Researcher: The target is an SRPBCC family protein from Actinomycetes, and the binder is a nanobody.

Target sequence: MVYKLSDSVTIDGDVSSVWKTMTDVAAWATWDPHFTSCGFDGAFEVGGGGWTVNRITPGRPSHFKIVKIEEERSFTTRSPMPFGHMLIINEYRPAGDGKVTVSRTSEIYGGFAPIFPLFAKRYRTDVQFTFAALEKEAQRRAALPEVTR

Starting nanobody: QVQLQESGGGLVQPGGSLRLSCAASGFTVSNSVMGWFRQAPGKEREFVAASFSSGGITNYADSVKGRFTISTDNAKNTVYLQMNSLNSGDTAVYYCAALLLPRGSVLPLPDNLYWGQGTQVTVSS

Modelled complex:
């Protein structure tokens, strides 16, 4: 049993700034309003583990592992779910003229896959909010003096 | 605190009907995905039905389509499962589930999923 959906947007920015922003997991809560805190154990590499605390479920960290990395192009996380797991595939593609296409594919495997369609519209709206926040933070980082990055 | 309490299970003859209830507290059912799962002896817990009442969206397992109906009473903060044309394959413990929808989350949050204690439905001749 699997349910899949994908979302994308083209934003102003470059792949390097977007990549640095997204792979700095510990800082996600400083720019993505979904989170109250986030962290990552050790180096950002395949097999590395991270965690997030969502604002609506305080004190309940969700854990994930990095299962694939294509430097400055894509990374995939795997999270446990009851009776299965979830993959989130993040992709960043240059789009010309100082723009980058940001994509997220969510793949829900197992017994809860039939539930995801019921809130998919709200989920897709939330993903677009994160894309907008990512654009803003990546641009903020790109405007900083290099010594303070 | 989030609580879900199922009721309405029991013994019923094949072809009969039952109505399960799930009273919710600590959250509003209209803002959540409400669902029913069941677990037969020796089997994994399986999806039966789910609804998002403010959106009018429902989903059913193929094995119950046309026989079961999920509904809500927002004033009573209660979710129902009307089960008609029951057969022995419907014998299980039925669990109410609530998925509190994440506000602005880019990751699904299985930690937003809450379960009731279950109610037994037995279909026997």
């Amino acid at each position: 049993m699997v349910y899949k959906l994908s979302d994308s947007v083209t934003i102003d920015g470059d792949v390097s700034s977007v990549w640095k922003t997204m792979t700095d997991v510990a800082a996600w809560a400083t720019w993505d309003p979904h989170f109250t805190s986030c962290g990552f154990d050790g180096a950002f590499e395949v097999g590395g583990g991270g965690w997030t605390v969502n604002r609506i479920t305080p004190g309940r960290p969700s854990h994930f592992k990095i299962v694939k990395i294509e430097e400055e192009r894509s990374f995939t996380t795997r999270s446990p779910m009851p009776f299965g797991h979830m993959l989130i595939i993040n992709e960043y593609r240059p789009a010309g003229d100082g723009k980058v296409t940001v994509s997220r594919t969510s793949e829900i495997y197992g017994g809860f896959a039939p539930i995801f369609p019921l809130f998919a519209k709200r989920y897709r709206t939330d993903v677009q909010f994160t894309f907008a926040a990512l654009e803003k933070e990546a641009q903020r980082r790109a405007a900083l003096p290099e010594v303070t990055r | 605190q989030v609580q879900l309490q199922e009721s309405g299970g029991g013994l019923v003859q094949p072809g009969g009907s039952l109505r399960l209830s799930c009273a919710a507290s600590g959250f509003t059912v209209s803002n959540s995905v409400m669902g029913w799962f069941r677990q037969a002896p020796g089997k994994e817990r399986e999806f039966v039905a789910a609804s998002f009442s403010s959106g009018g969206i429902t989903n059913y397992a193929d094995s119950v389509k046309g026989r079961f109906t999920i509904s809500t009473d927002n004033a009573k903060n209660t979710v129902y499962l009307q089960m008609n044309s029951l057969n022995s394959g419907d014998t299980a413990v039925y669990y109410c589930a609530a998925l509190l929808l994440p506000r602005g989350s880019v990751l699904p949050l299985p930690d937003n999923l809450y379960w009731g204690q279950g109610t037994q439905v037995t279909v026997s001749s």

What is the site like?

Modeller: It combines a hydrophobic helical stretch, including target Ile115, Leu118 and Phe119, with loops around target Arg60 and Phe83. Numbering is sequential along each chain, with no antibody scheme. All structures and outcomes here are computed, and none is confirmed by experiment.

Researcher: The first mutant changes CDR3 Gly104 to Asp and Asp111 to Asn. The glycine's backbone hydrogen-bonds to target His34 and Asp126, while the aspartate contacts target Arg60 and Ser62. What is the expected affinity change?

Modeller: An increase, making this the incumbent, the design that subsequent mutants build on. Asn111 keeps both partners and adds a hydrogen bond to target Arg60's backbone, plausibly because an amide can donate one. Asp104 keeps only the histidine bond. Either mutation could be responsible.

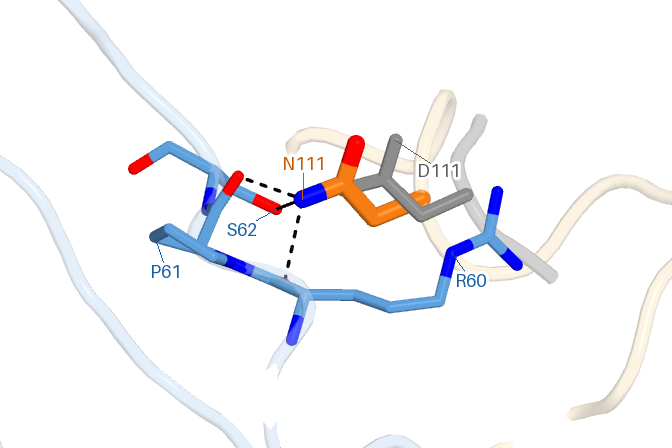
Asp111 to Asn, with the old side chain gray, the new one orange, and target Arg60, Pro61 and Ser62 blue. Only one of the repeated predictions is pictured each time, with dashes for its possible hydrogen bonds; the discussion ignores those that don't recur across predictions.

Researcher: Is complex formation favoured or disfavoured by returning Asp104, with its backbone bond to target His34, to Gly?

Modeller: Neither, in the prediction, so Asp104 stays. The glycine makes no lasting contact, and the tie points to Asn111 as the source of the earlier gain.

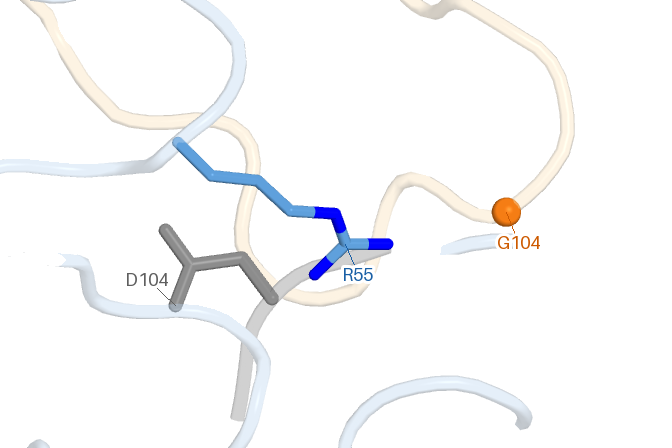
Asp104 to Gly, with target Arg55.

Researcher: CDR3 Leu101 rests against target Phe119 and bonds through its backbone to target Arg122. Is binding gained or reduced with Leu101 to Val?

Modeller: Predicted binding is reduced. Valine holds the arginine but loses the phenylalanine, probably because it is too short to reach the ring.

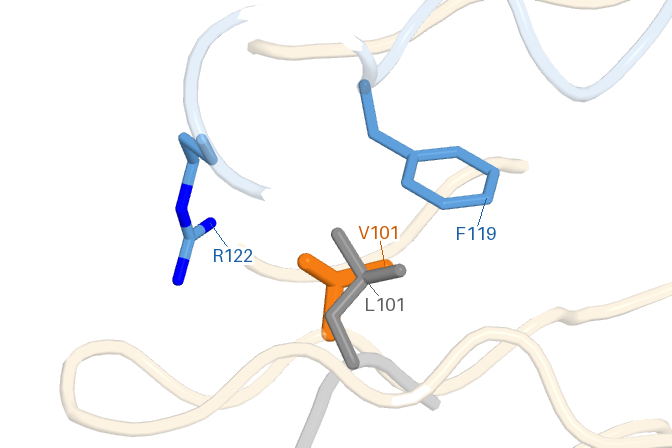
Leu101 to Val, with target Phe119 and Arg122.

Researcher: CDR2 Asn59 hydrogen-bonds to target Pro114's backbone and touches target Leu118. What affinity change is expected for Asn59 to Trp?

Modeller: A large decrease. Tryptophan finds new contacts, including target Gly111 and Phe112, but the original bond disappears, the nanobody shifts, and its framework Phe37 and Phe47 each lose a partner. The bulky ring seems to unseat this face.

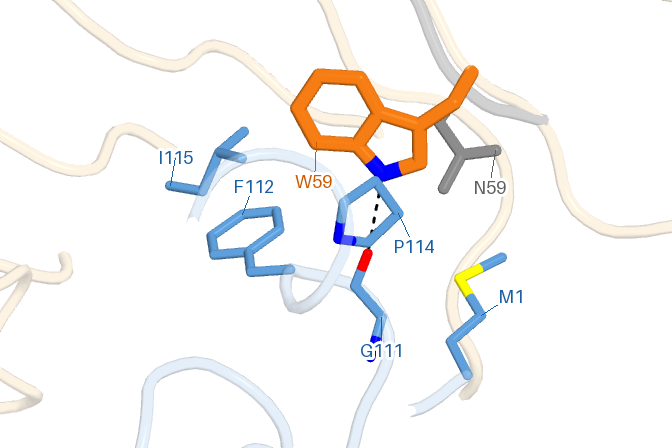
Asn59 to Trp, with target Gly111, Phe112, Pro114 and Ile115.

Researcher: CDR3 Pro108 lies against target Ser62. Does Pro108 to Leu favour or disfavour the complex?

Modeller: Neither; modelled formation is unaffected, and proline stays. Leucine only grazes target Asn54, so its extra bulk apparently adds little.

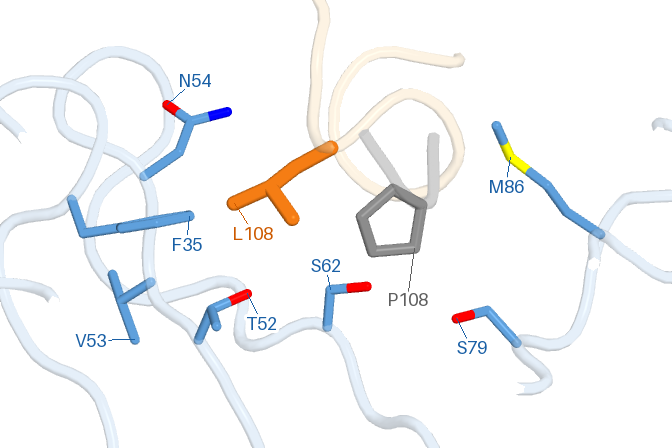
Pro108 to Leu, with target Asn54, Ser62 and Met86.

Researcher: CDR3 Ser105 brushes target His34. Is binding gained or reduced with Ser105 to Thr?

Modeller: It is predicted to be unchanged, so serine stays. Threonine meets target Ile56 while binder Asn59 loses target Leu118, perhaps an even trade.

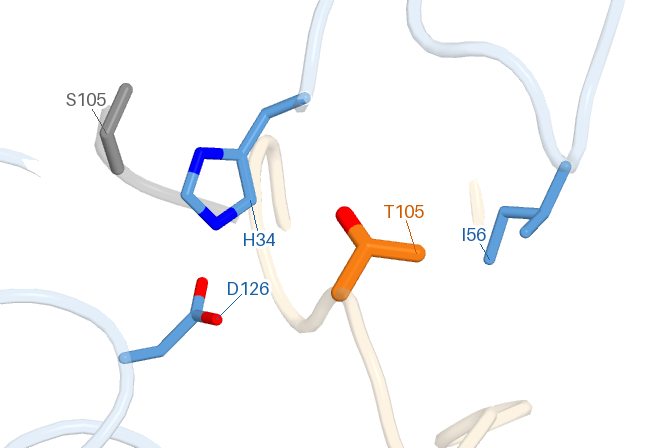
Ser105 to Thr, with target His34, Ile56 and Asp126.

Researcher: In CDR3, Asn111 hydrogen-bonds to target Arg60 and Ser62, and Tyr114 to the same arginine. What is the expected affinity change for Asn111 to Arg with Tyr114 to Ile?

Modeller: A decrease. Arg111 bonds to target Pro61 and Ser62, but neither position now bonds to target Arg60, and the nanobody shifts. Neighbouring positive charges or the missing aromatic ring could be to blame.

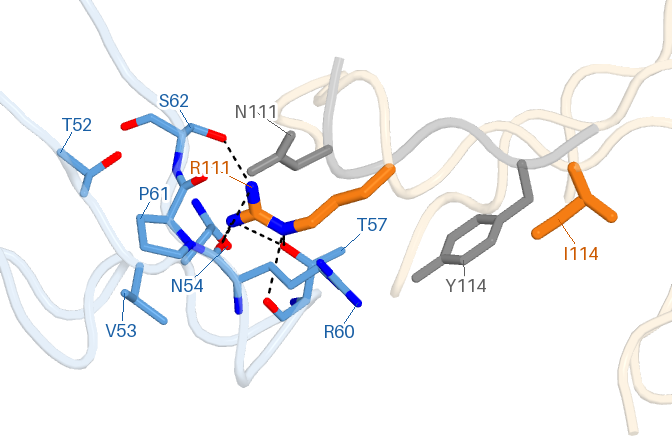
Asn111 to Arg and Tyr114 to Ile, with target Arg60, Pro61 and Ser62.

Researcher: CDR1 Val33 nestles among target Ile115, Leu118 and Phe119. Is complex formation favoured or disfavoured by Val33 to Leu?

Modeller: Strongly disfavoured, by prediction. Leucine touches the same residues, but CDR3 contacts rearrange, with binder Pro108 replacing Leu109 against target Phe116 and Phe119. There may be no room for a longer side chain.

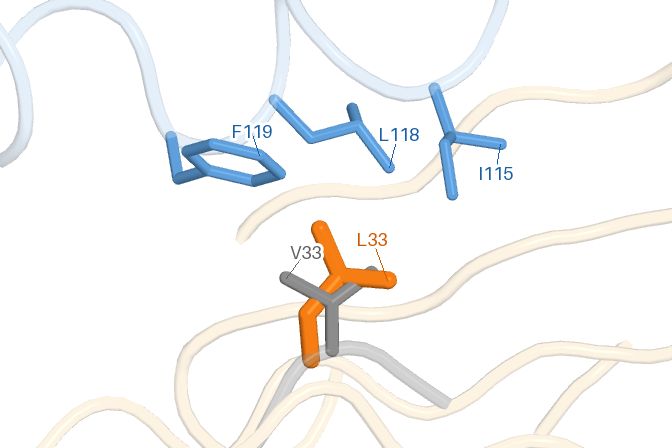
Val33 to Leu, with target Ile115, Leu118 and Phe119.

Researcher: Ala97, at the base of CDR3, has no consistent target contact. Is binding gained or reduced with Ala97 to Leu?

Modeller: Predicted binding is gained, and Leu97 joins the incumbent. It just reaches target Phe112 and Ile115, and probably fills hydrophobic space that alanine leaves empty.

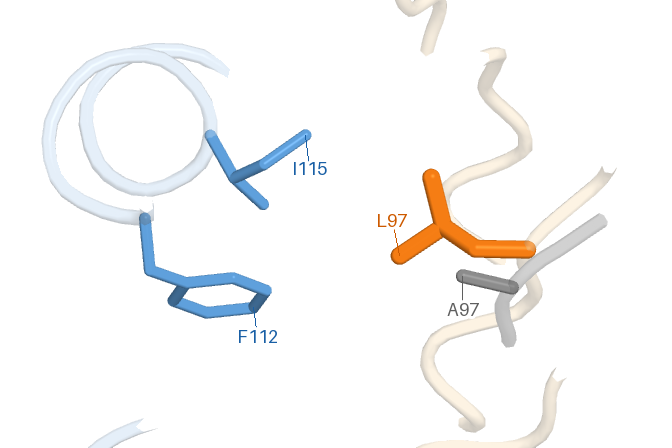
Ala97 to Leu, with target Phe112 and Ile115.

Researcher: CDR2 Ile57 leans on target Leu118, while binder Asn111 contacts target Thr57, Arg60 and Ser62. How is affinity expected to change with Ile57 to Trp plus Asn111 to Glu?

Modeller: It falls. Tryptophan still meets the leucine, while glutamate, unable to donate a side-chain hydrogen bond, loses the one to target Arg60's backbone. That could explain it, though the tryptophan may contribute.

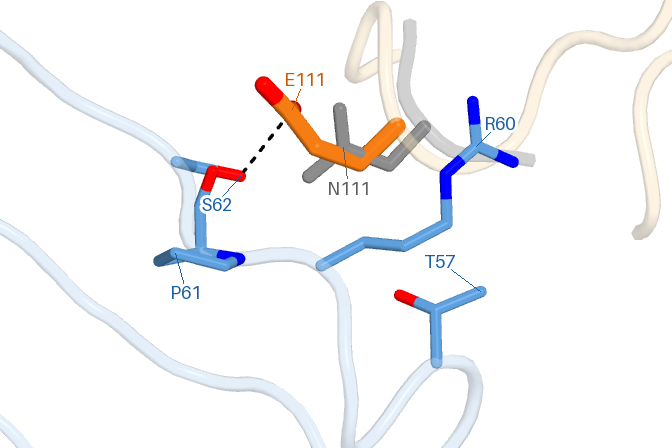
Asn111 to Glu, with target Thr57, Arg60 and Ser62.

Researcher: Now Ile57 to Trp, beside target Leu118, comes with Val106 to Phe in CDR3, where the backbone bonds to target Asp126. Is the complex favoured or disfavoured?

Modeller: Disfavoured, as modelled. Phe106 adds backbone bonds and lies against target His34, Tyr123 and Asp126, while Trp57 only skims its leucine. Both mutants carrying Trp57 fare worse, which casts suspicion on it without isolating it.

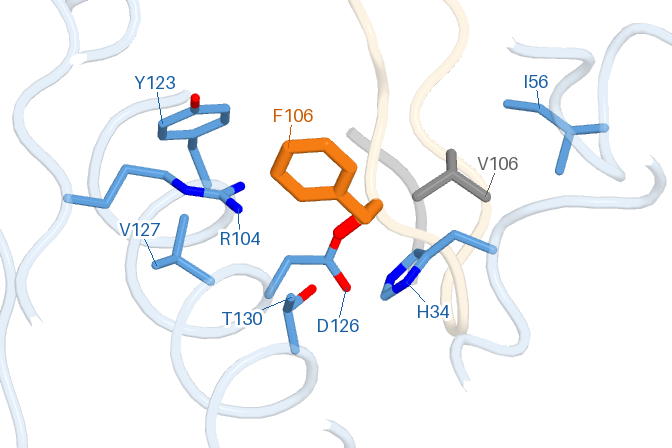
Val106 to Phe, with target His34, Tyr123 and Asp126.

Researcher: CDR3 Leu109 has no stable target contact in this incumbent. Is binding gained or reduced with Leu109 to Asn?

Modeller: Neither, by prediction, so the incumbent stands. Asparagine hydrogen-bonds to target Ser62, perhaps only repaying the cost of shedding water.

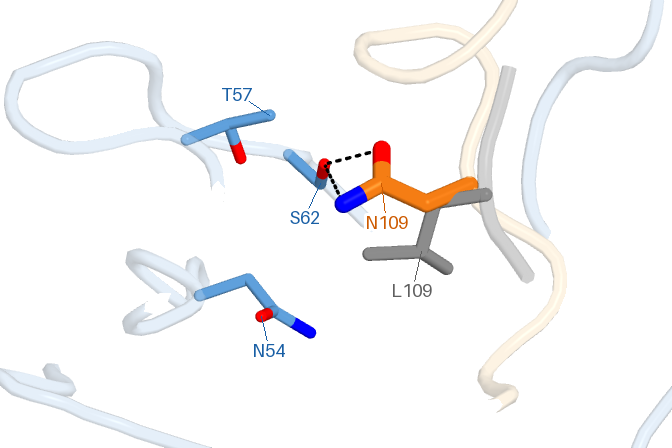
Leu109 to Asn, with target Asn54, Thr57 and Ser62.

Researcher: What affinity change is expected from that same Leu109 to Glu, together with Tyr114 to Phe, where the tyrosine hydrogen-bonds to target Arg60?

Modeller: None to speak of, and neither is kept. Glu109 bonds to target Asn54 and Ser62, while Phe114 gives up the hydrogen bond and rests on target Thr57 and Arg60. The hydroxyl looks dispensable in this pairing.

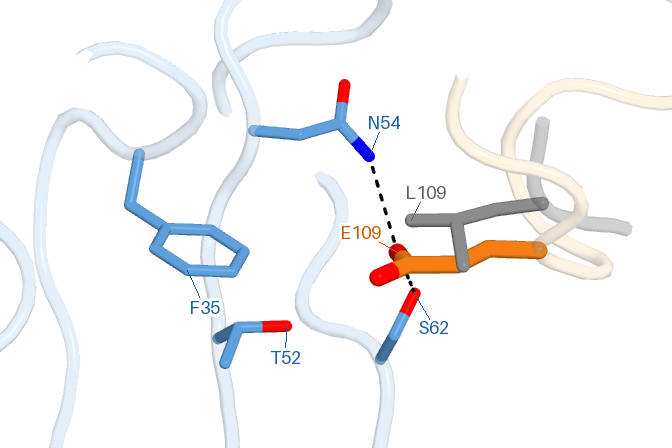
Leu109 to Glu, with target Asn54 and Ser62.

Researcher: Binder Val33 touches target Leu118 and Phe119, and CDR3 Asn112 touches target Ile56. Is complex formation favoured or disfavoured by Val33 to Trp with Asn112 to His?

Modeller: Heavily disfavoured in the prediction, which yields no reliable arrangement from which to read contacts. Crowding at position 33 would fit the leucine result, though His112 may share the blame.

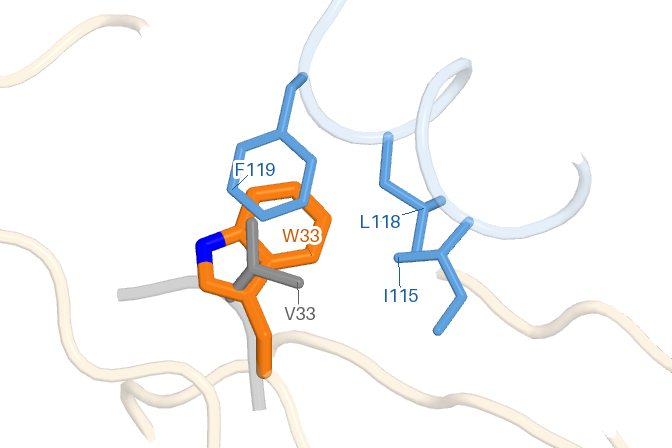
Val33 to Trp, with target Ile115, Leu118 and Phe119.

Researcher: Binder Asp104 now forms a salt bridge with target Arg55, while Leu109 still lacks a partner. Is binding gained or reduced with Asp104 to Gly plus Leu109 to Asn?

Modeller: Computed binding is gained, and both enter the incumbent. Gly104's backbone bonds to target Asn54, Asn109 bonds to target Thr57, and binder Leu97 settles against target Phe112. Glycine's flexibility may let the loop reseat. Each mutation is neutral in its own earlier mutant, suggesting cooperation, although the glycine comparison predates Leu97.

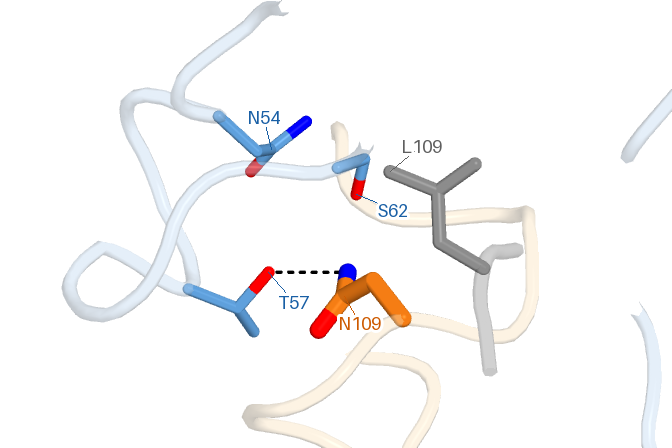
Leu109 to Asn, with target Asn54, Thr57 and Ser62.

Researcher: In CDR3, Pro102 touches target Ile56 and Thr57, and Pro108 now touches target Met81, Phe112 and Phe116. What is the expected affinity change for Pro102 to Asn with Pro108 to Leu?

Modeller: A decrease. Leu108 reaches further hydrophobic residues, including target Met86 and Phe119, but Asn102 loses the threonine, and binder Leu101 and Gly104 lose their bonds to target Arg122 and Asn54. One or both prolines may brace the loop.

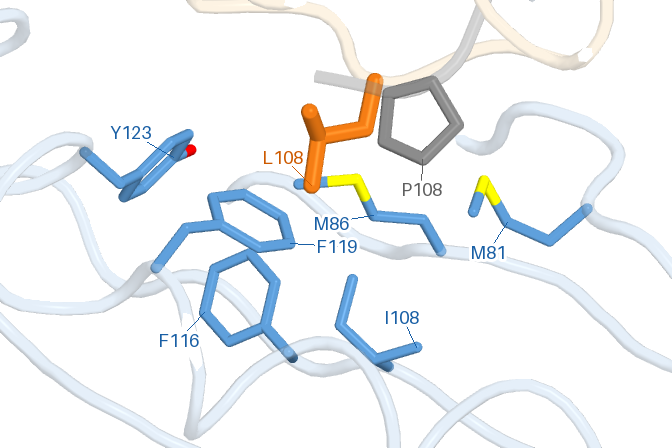
Pro108 to Leu, with target Met81, Met86, Phe116 and Phe119.

Researcher: CDR2 Phe52 covers target Leu118, Phe119 and Arg122, while binder Asn59 bonds to target Pro114's backbone. Does Phe52 to Asn with Asn59 to Gly favour or disfavour the complex?

Modeller: It is predicted to disfavour it. Asn52 contacts only target Leu118, bonding to its backbone, and Gly59 merely brushes that residue. Losing the aromatic cover, the bond to the proline, or both is the likely cost.

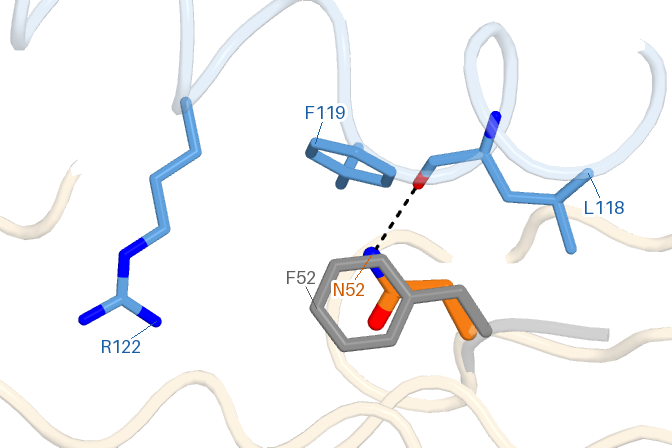
Phe52 to Asn, with target Leu118, Phe119 and Arg122.

Researcher: Which design comes out best overall?

Modeller: The one carrying Ala97 to Leu, Leu109 to Asn and Asp111 to Asn, with Gly104 restored. It is predicted to bind far better than the start, with a confidently modelled interface.

Final sequence: QVQLQESGGGLVQPGGSLRLSCAASGFTVSNSVMGWFRQAPGKEREFVAASFSSGGITNYADSVKGRFTISTDNAKNTVYLQMNSLNSGDTAVYYCLALLLPRGSVLPNPNNLYWGQGTQVTVSS

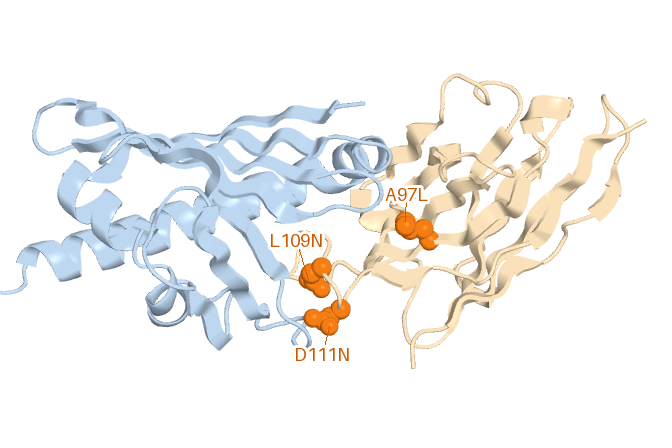
The final complex, with the target pale blue, the binder pale orange and the side chains that differ from the start as orange spheres.

Researcher: What does this target want from a binder?

Modeller: The predictions favour closely fitted hydrophobic side chains against the target's stretch from Phe112 to Phe119. On the binder, that means a small Val33, leucines at 97 and 101 for reach, and probably an aromatic Phe52, supported by framework Phe37 and Phe47. At the edge, a compact Asn59 bonds to the target's backbone.

Along the target's Asn54 to Ser62 segment, they favour neutral hydrogen-bonding partners in CDR3: Asn111, and Asn109 when paired with Gly104. They argue against extra bulk at binder positions 33 and 59 and against shortening Leu101. Less certainly, since the evidence comes from paired mutations, they disfavour Trp57, a charge at 111, and replacing both Pro102 and Pro108. Added contacts seem to help little when they displace the existing fit.